The target is thioredoxin-1 from Nostocales, a member of a family of small redox proteins, and the binder is a 70-residue minibinder.

Target sequence: MLSVNERTFTQEVLESSVPVLVNFEAPWCGLCRIIHPLLLQFQAECGDELKLVGVNADQNFKLSNTYRLKSLPTLLLIEKGIVKQRLEGFPGKDDLRQALEAIKFTYTSHEKIDIAGVRGQGAGGKNYSNHN

Starting binder sequence: DEIDETIEAIKNAMSKVMPEEQIDGQIEYILSGEATDKSVENMAKFSGKNAKKHKKLLKKLLKLIRKKNQ

Predicted structure:
């Protein structure tokens, strides 16, 4: 997981060509430690289509204040410099796993069900299409 | 020793204002000697309605650990 600070945040996050999941954490945060293996697995599953970075909130106070953190961990999904989703206050890693699967489905080319070539709803019973 | 007993008293007081799972990592980090005054402020920032009491206890613990390590 790439470590990002106040000097590198613009380059690595705001100017990224792919969506970025920003994990705000701290060395004293127990739940941050528990979820870290899940985040590494998610990063591996997303490949180059989604970037995962960590920010130490204990050393990056301006970023913590900018995004108005109220708890740790807090994860922000940022696309083209805009916060698209905010994950915080979850009780455990199972709740986080569900949210991460939805993000992977939305922002990567992987599909859980391969339905060849049909997209959308229409007369005649076909409602959608997915890419191959 | 007296410092160690005081540390345990502070830990016990913390458990009365915050859930144990939230304070264990904070205590471990302070005991390691890596925590700063800013670390304590950040720990308290995320403590919710008990933040003021918890911050006071964290500051007391940090001061004791710095004294013990001198």
């Amino acid at each position: 997981m790439l470590s990002v600070n106040e000097r590198t945040f613009t380059q690595e996050v705001l100017e990224s060509s792919v969506p970025v999941l920003v994990n705000f954490e701290a060395p004293w945060c127990g739940l941050c430690r528990i979820i870290h293996p899940l985040l590494l697995q998610f990063q591996a599953e997303c490949g180059d289509e989604l970037k995962l970075v960590g920010v130490n909130a204990d050393q990056n106070f301006k970023l913590s204040n900018t995004y108005r953190l109220k708890s740790l961990p807090t994860l922000l999904l940022i696309e083209k410099g805009i916060v698209k989703q905010r994950l915080e206050g979850f009780p455990g890693k199972d709740d986080l796993r569900q949210a991460l699967e939805a993000i992977k489905f939305t922002y990567t080319s992987h599909e859980k069900i391969d339905i060849a070539g049909v997209r959308g709803q229409g007369a005649g019973g076909k409602n959608y299409s997915n890419h191959n | 020793d007296e410092i160690d007993e005081t540390i345990e008293a502070i830990k016990n007081a913390m458990s009365k204002v915050m859930p144990e799972e939230q304070i264990d990592g904070q205590i471990e980090y302070i005991l390691s000697g890596e925590a700063t005054d800013k670390s304590v402020e950040n720990m308290a920032k995320f403590s919710g309605k008990n933040a003021k009491k918890h911050k006071k206890l964290l500051k007391k613990l940090l001061k004791l650990i710095r004294k013990k390590n001198q």

The site on the target includes a loop carrying P27, W28 and C29, followed by helical G30, L31, R33 and I34. Nearby lie loop residues A57 and D58, helical F61 and N65, and a loop running from L69 through K70 and S71 to L72. The starting binder meets this surface with its second and third helices.

All structures here are computed, and every effect on binding comes from a model's assessment of the predicted interface, not from measurement. Each design is compared with the reference, meaning the best design so far, which is initially the starting binder. Replacements always refer to the binder.

What verdict would you give N42K for binding the target? Unfavourable; predicted binding goes down. In the reference, N42 on the third helix hydrogen-bonds to the target's D58 and the backbone of A57, and rests against F61. With lysine, the model cannot place the binder reliably. A positive charge might seem a good partner for D58, but lysine is longer and can only donate hydrogen bonds, so it probably cannot reproduce the amide's close fit. N42 stays.

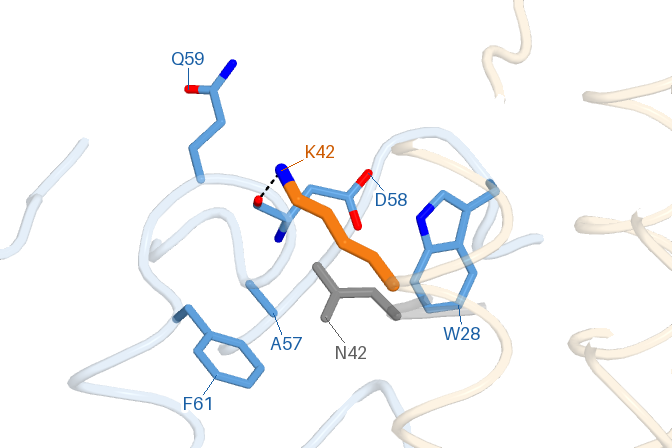
N42K beside target residues A57, D58 and F61, with the old side chain gray, the new one orange and the target's residues blue, as in all the close-ups. Dashes in these pictures mark polar contacts in a single prediction; the text counts only contacts that most of the models share.

What does G25R do to binding? It is predicted to impair it. G25, on the second helix, only grazes the target's W28 and R33, and the arginine variant has no dependable bound arrangement. A long, positive side chain may crowd this spot or be repelled by R33. The reference keeps its glycine.

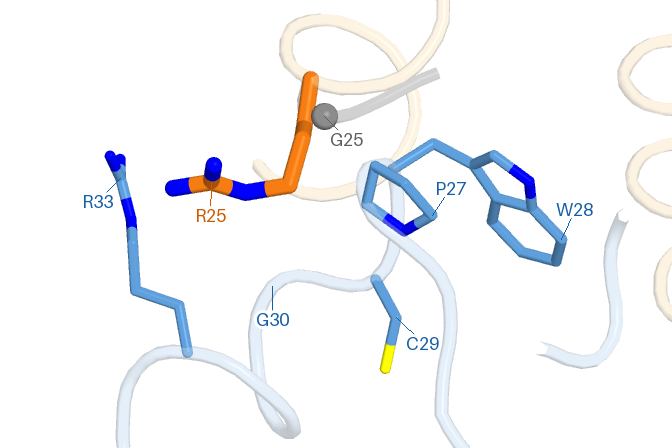
G25R with target residues P27 to G30 and R33.

Should Q26W/F46Y be considered a gain-of-binding variant? No, it loses predicted binding. In the reference, Q26 on the second helix leans on the target's W28, while F46 on the third lies against W28 and the L69 to L72 loop. The variant's placement is uncertain. Both replacements add bulk near W28, which could cause crowding, but their effects cannot be separated. Neither is kept.

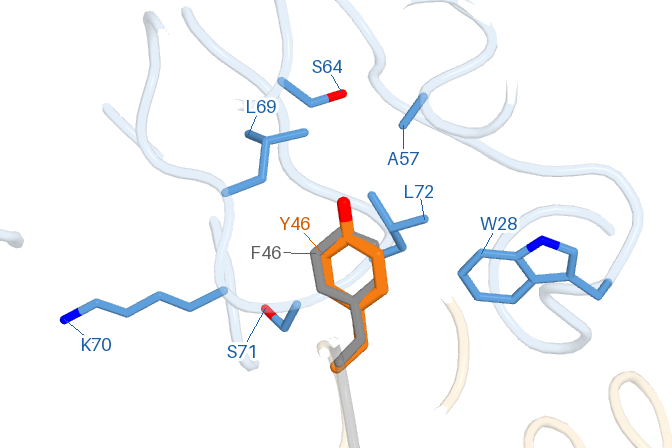
F46Y, one replacement of the pair, with target residues W28, A57 and L69 to L72.

How does S39Y affect the thermodynamic favourability of binding? It is predicted to fall sharply. The small hydroxyl of S39, on the third helix, hydrogen-bonds to the target's D58. Tyrosine also has a hydroxyl, but at the far end of a large ring, and the model finds no convincing complex. The ring probably needs more room than this position offers. S39 is retained.

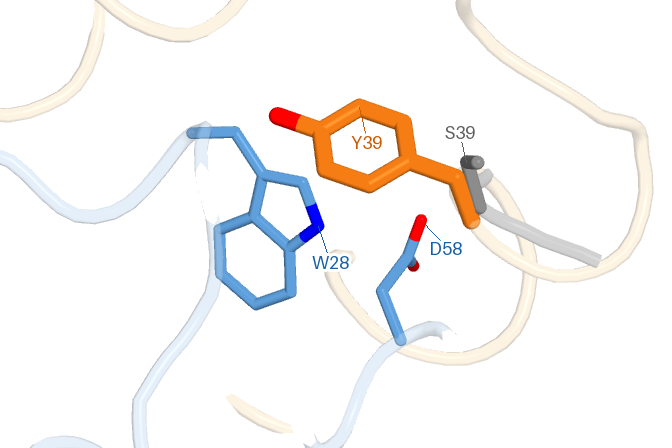
S39Y, with the variant laid onto the earlier design's pose, near target residues W28 and D58.

True or false: do the Q26D variant and the reference bind about equally? False; the variant is predicted to bind far worse. Q26 rests on the target's W28, whereas with aspartate no trustworthy docking emerges. Holding a negative charge against a largely nonpolar ring may be costly, and aspartate is also a poor helix former. The reference is unchanged.

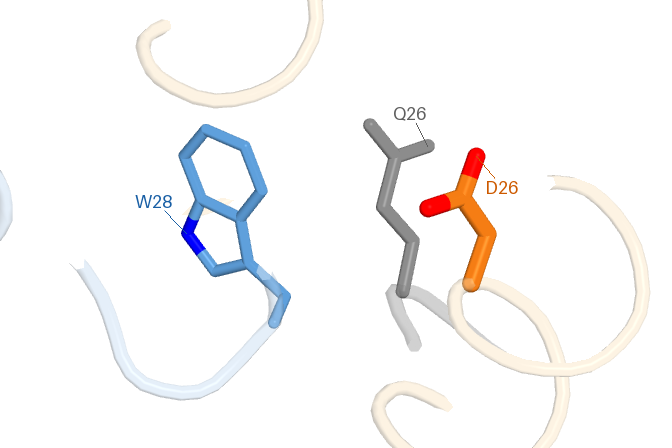
Q26D next to the target's W28.

Does F46H sacrifice binding strength? No, predicted strength is about preserved. Histidine keeps phenylalanine's contacts with the target's W28, K70 and S71, but gives up L69 and L72. Elsewhere, the binder's E21 reaches I34, and its Q22 touches C29 and hydrogen-bonds to the backbone of G30. These gains may offset the smaller, more polar ring. With no clear advantage for histidine, F46 remains.

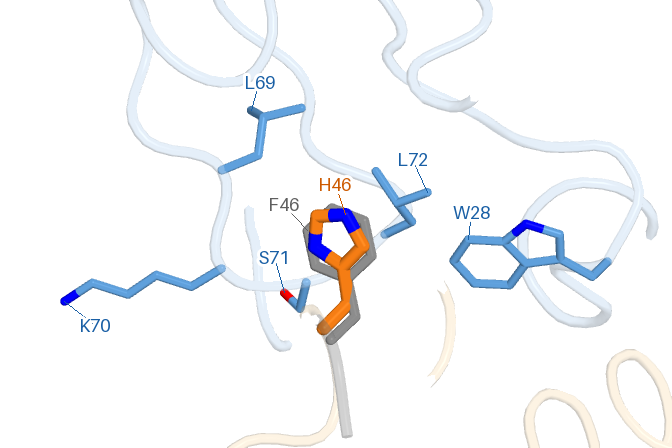
F46H with target residues W28 and L69 to L72.

How would you judge Y29R for binding the target? Very unfavourable; predicted binding drops steeply. Y29, on the second helix, lies against the target's P27 and W28, and proline and tryptophan rings are both good partners for an aromatic face. With arginine, the model cannot settle on a binding mode, suggesting that a flexible, charged chain is a poor substitute for that face. Y29 stays.

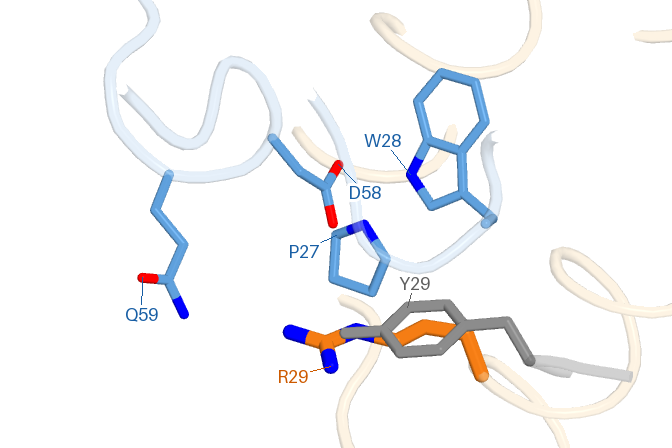
Y29R with target residues P27, W28, D58 and Q59.

What effect does Q26A have on binding? It is predicted to enhance it. Where glutamine lay against the target's W28, alanine's backbone now hydrogen-bonds to the backbone of W28. The binder's E21 also gains contact with I34, while its Q22 meets C29 and bonds to the G30 backbone. A small, uncharged, helix-friendly residue plausibly lets the main chains approach, a reading consistent with the poorer designs containing aspartate or tryptophan here. This design becomes the reference.

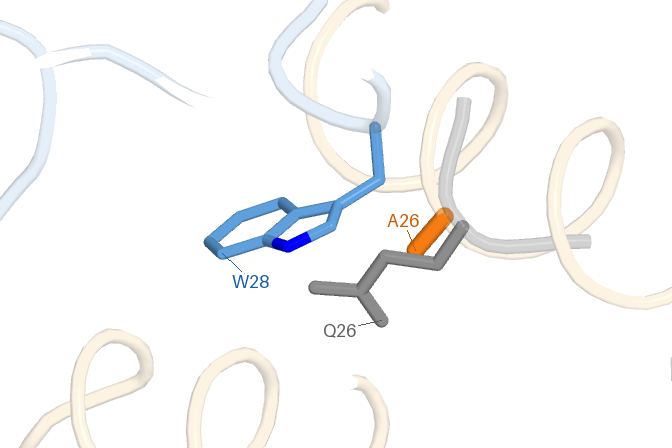
Q26A next to the target's W28.

Is Q22N a gain-of-binding variant? Yes, it gains predicted binding. Q22, early in the second helix, touches the target's C29 and L31 and hydrogen-bonds to the backbone at G30, L31 and L72. Asparagine keeps those bonds and the C29 contact, but no longer packs against L31, which the binder's P19 now meets. The salt bridge from binder E28 to target R33 is lost. The shorter amide may make the same bonds with less flexibility to give up. N22 joins A26 in the reference.

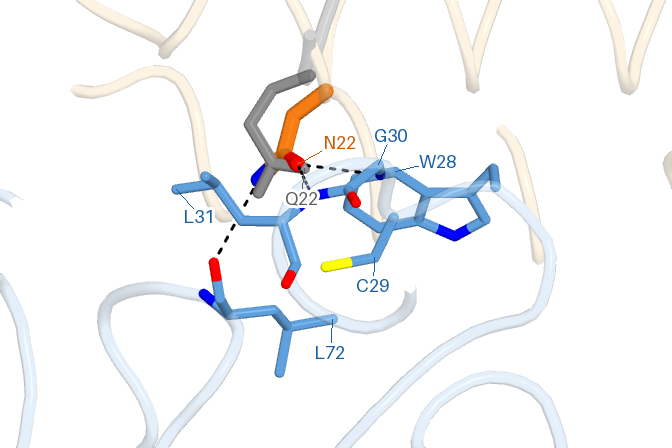
Q22N with target residues W28 to L31 and L72.

What happens to the thermodynamic favourability of binding with N22I? It goes down greatly in the prediction. Isoleucine is similar to asparagine in size, but its side chain cannot hydrogen-bond to the target's backbone at G30, L31 and L72, and the complex can no longer be modelled with confidence. Since both glutamine and asparagine make those bonds, the amide appears to be what matters. N22 is kept.

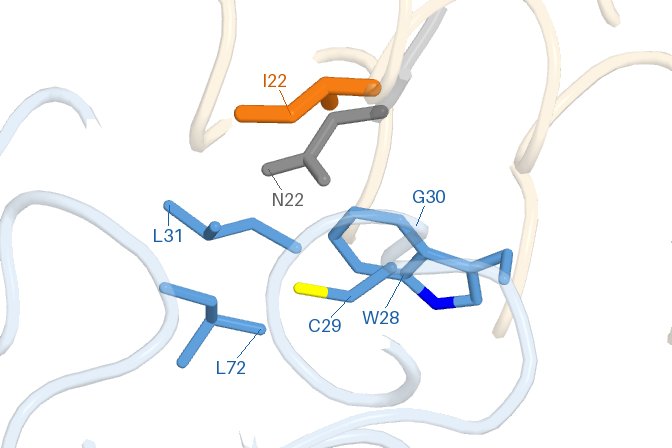
N22I with target residues W28 to L31 and L72.

Is it true that P19R/E28D and the reference bind about equally? No; the variant is predicted to bind much worse. P19, in the loop before the second helix, rests on the target's L31, and E28 only brushes R33. Neither new residue makes a lasting contact, and the binder also loses the contacts of E21 with G30 and N22 with C29. Removing proline may loosen the loop, and aspartate has less reach than glutamate, but either or both could be responsible. The pair is discarded.

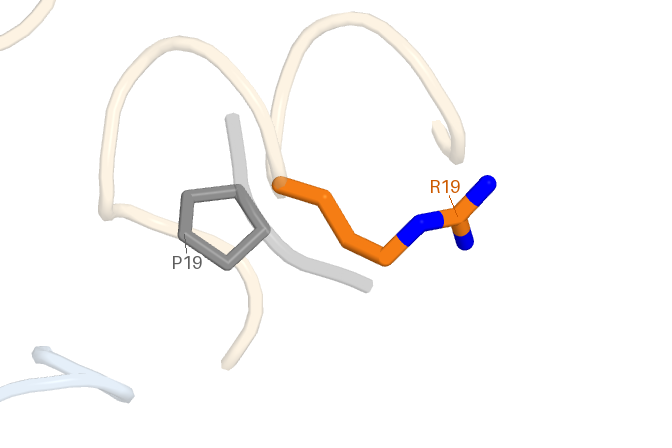
P19R, with the old binder laid onto the new pose and no target residue close enough to be drawn.

Does K38W cost any binding strength? No, modelled strength stays about level. K38, on the third helix, lies against the target's F61. Tryptophan trades this for a hydrogen bond to the backbone of D58, while the binder's P19 loses touch with L31. The position seems to accommodate a large ring without profiting from it, and K38 remains.

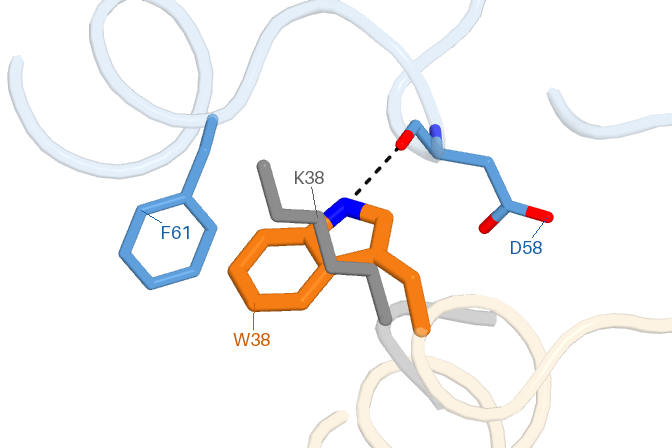
K38W with target residues D58 and F61.

What is your verdict on V17S/K45Q? Favourable; predicted binding goes up. Position 17, on the first helix, has no persistent target contact as valine or serine. On the third helix, K45 hydrogen-bonds to the target's N65, whereas glutamine only skims F61 and N65. The salt bridge between binder E28 and target R33 returns. The contacts at the replaced positions do not explain the gain, and neither replacement can be credited alone. Both enter the reference.

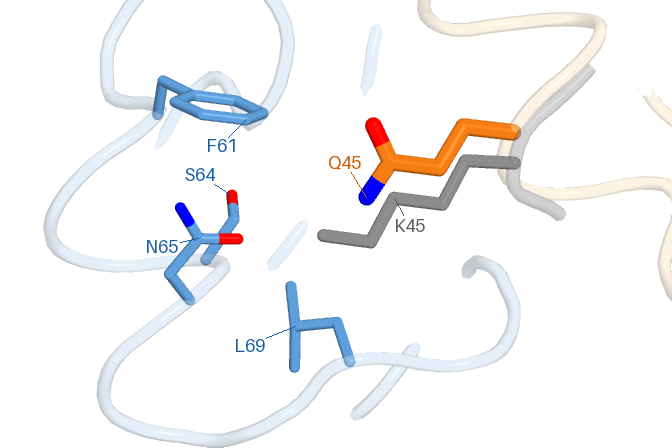
K45Q, one replacement of the pair, with target residues F61, S64, N65 and L69.

What does E21Q do to binding? It leaves predicted binding essentially unchanged. At the start of the second helix, glutamate and glutamine both lie against the target's G30, L31 and I34. Their shapes are similar, so the contact seems to depend on packing more than charge. The reference keeps E21.

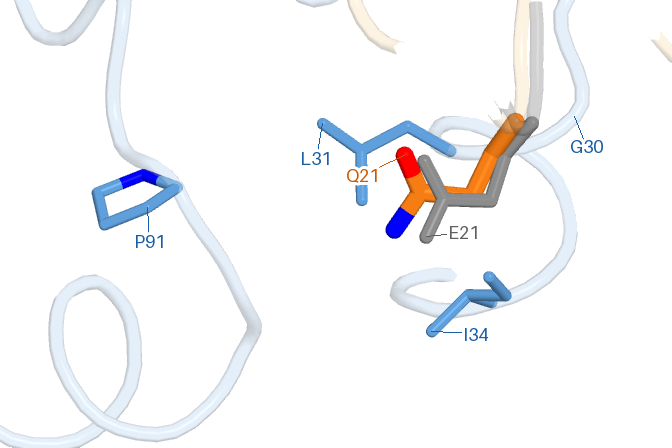
E21Q with target residues G30, L31, I34 and P91.

Does F46N count as a gain-of-binding variant? No, it is predicted to be about neutral. In this reference, F46 touches the target's W28, A57 and L69 to L72. Asparagine retains K70, S71 and L72 and adds a hydrogen bond to the S71 backbone, while the binder's E28 loses its salt bridge to R33. The new bond may compensate for lost packing. As with histidine, a smaller polar residue is tolerated, but F46 stays.

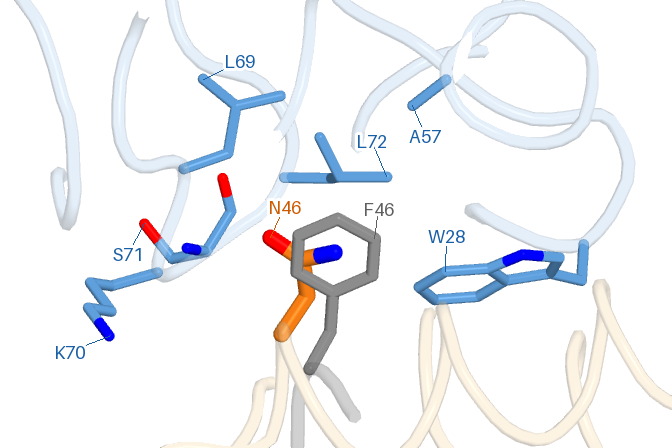
F46N with target residues W28, A57 and L69 to L72.

How is the thermodynamic favourability of binding affected by M43Q? The prediction is a large decrease. M43, on the third helix, sits against the target's W28. Glutamine does too, but the binder's M18 loses contact with that residue, the A26 backbone bond disappears, and the salt bridge from E28 to R33 breaks. Methionine's nonpolar side chain probably seats the tryptophan in a way that supports the surrounding contacts. M43 is retained.

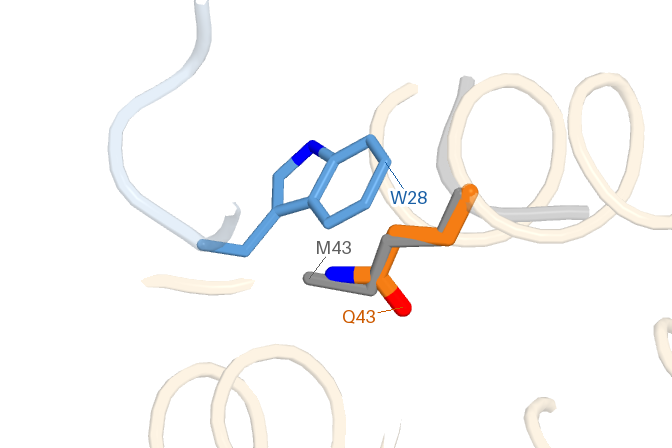
M43Q next to the target's W28.

The best design overall carries V17S/Q22N/Q26A/K45Q. It is predicted to bind far better than the starting binder, and its interface is modelled with confidence.

Final binder sequence: DEIDETIEAIKNAMSKSMPEENIDGAIEYILSGEATDKSVENMAQFSGKNAKKHKKLLKKLLKLIRKKNQ

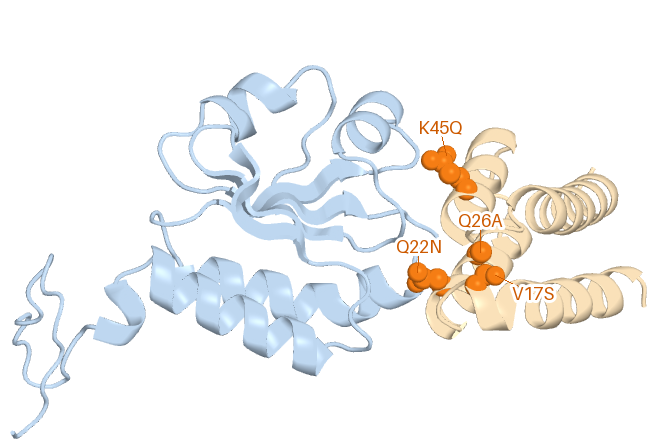
The whole final complex, with the target pale blue, the binder pale orange and the side chains that differ from the start shown as orange spheres.

The predictions favour a binder that surrounds the target's W28 with nonpolar surface, here supplied by M18, Y29, M43 and F46. The aromatic ring at 29 and methionine at 43 look especially important, and alanine at 26 permits a backbone bond to W28. They also favour short amides at binder position 22, facing the target's backbone at G30, L31 and L72, and at 42, facing D58. Binder P19 and E21 cover the area around L31, and E28 pairs with R33, although that salt bridge is not needed for every gain.

There is some freedom at binder positions 21, 38 and 46. The predictions argue against tyrosine at 39, arginine at 25 or 29, lysine at 42, aspartate at 26, glutamine at 43, and a nonpolar side chain such as isoleucine in place of the amide at 22.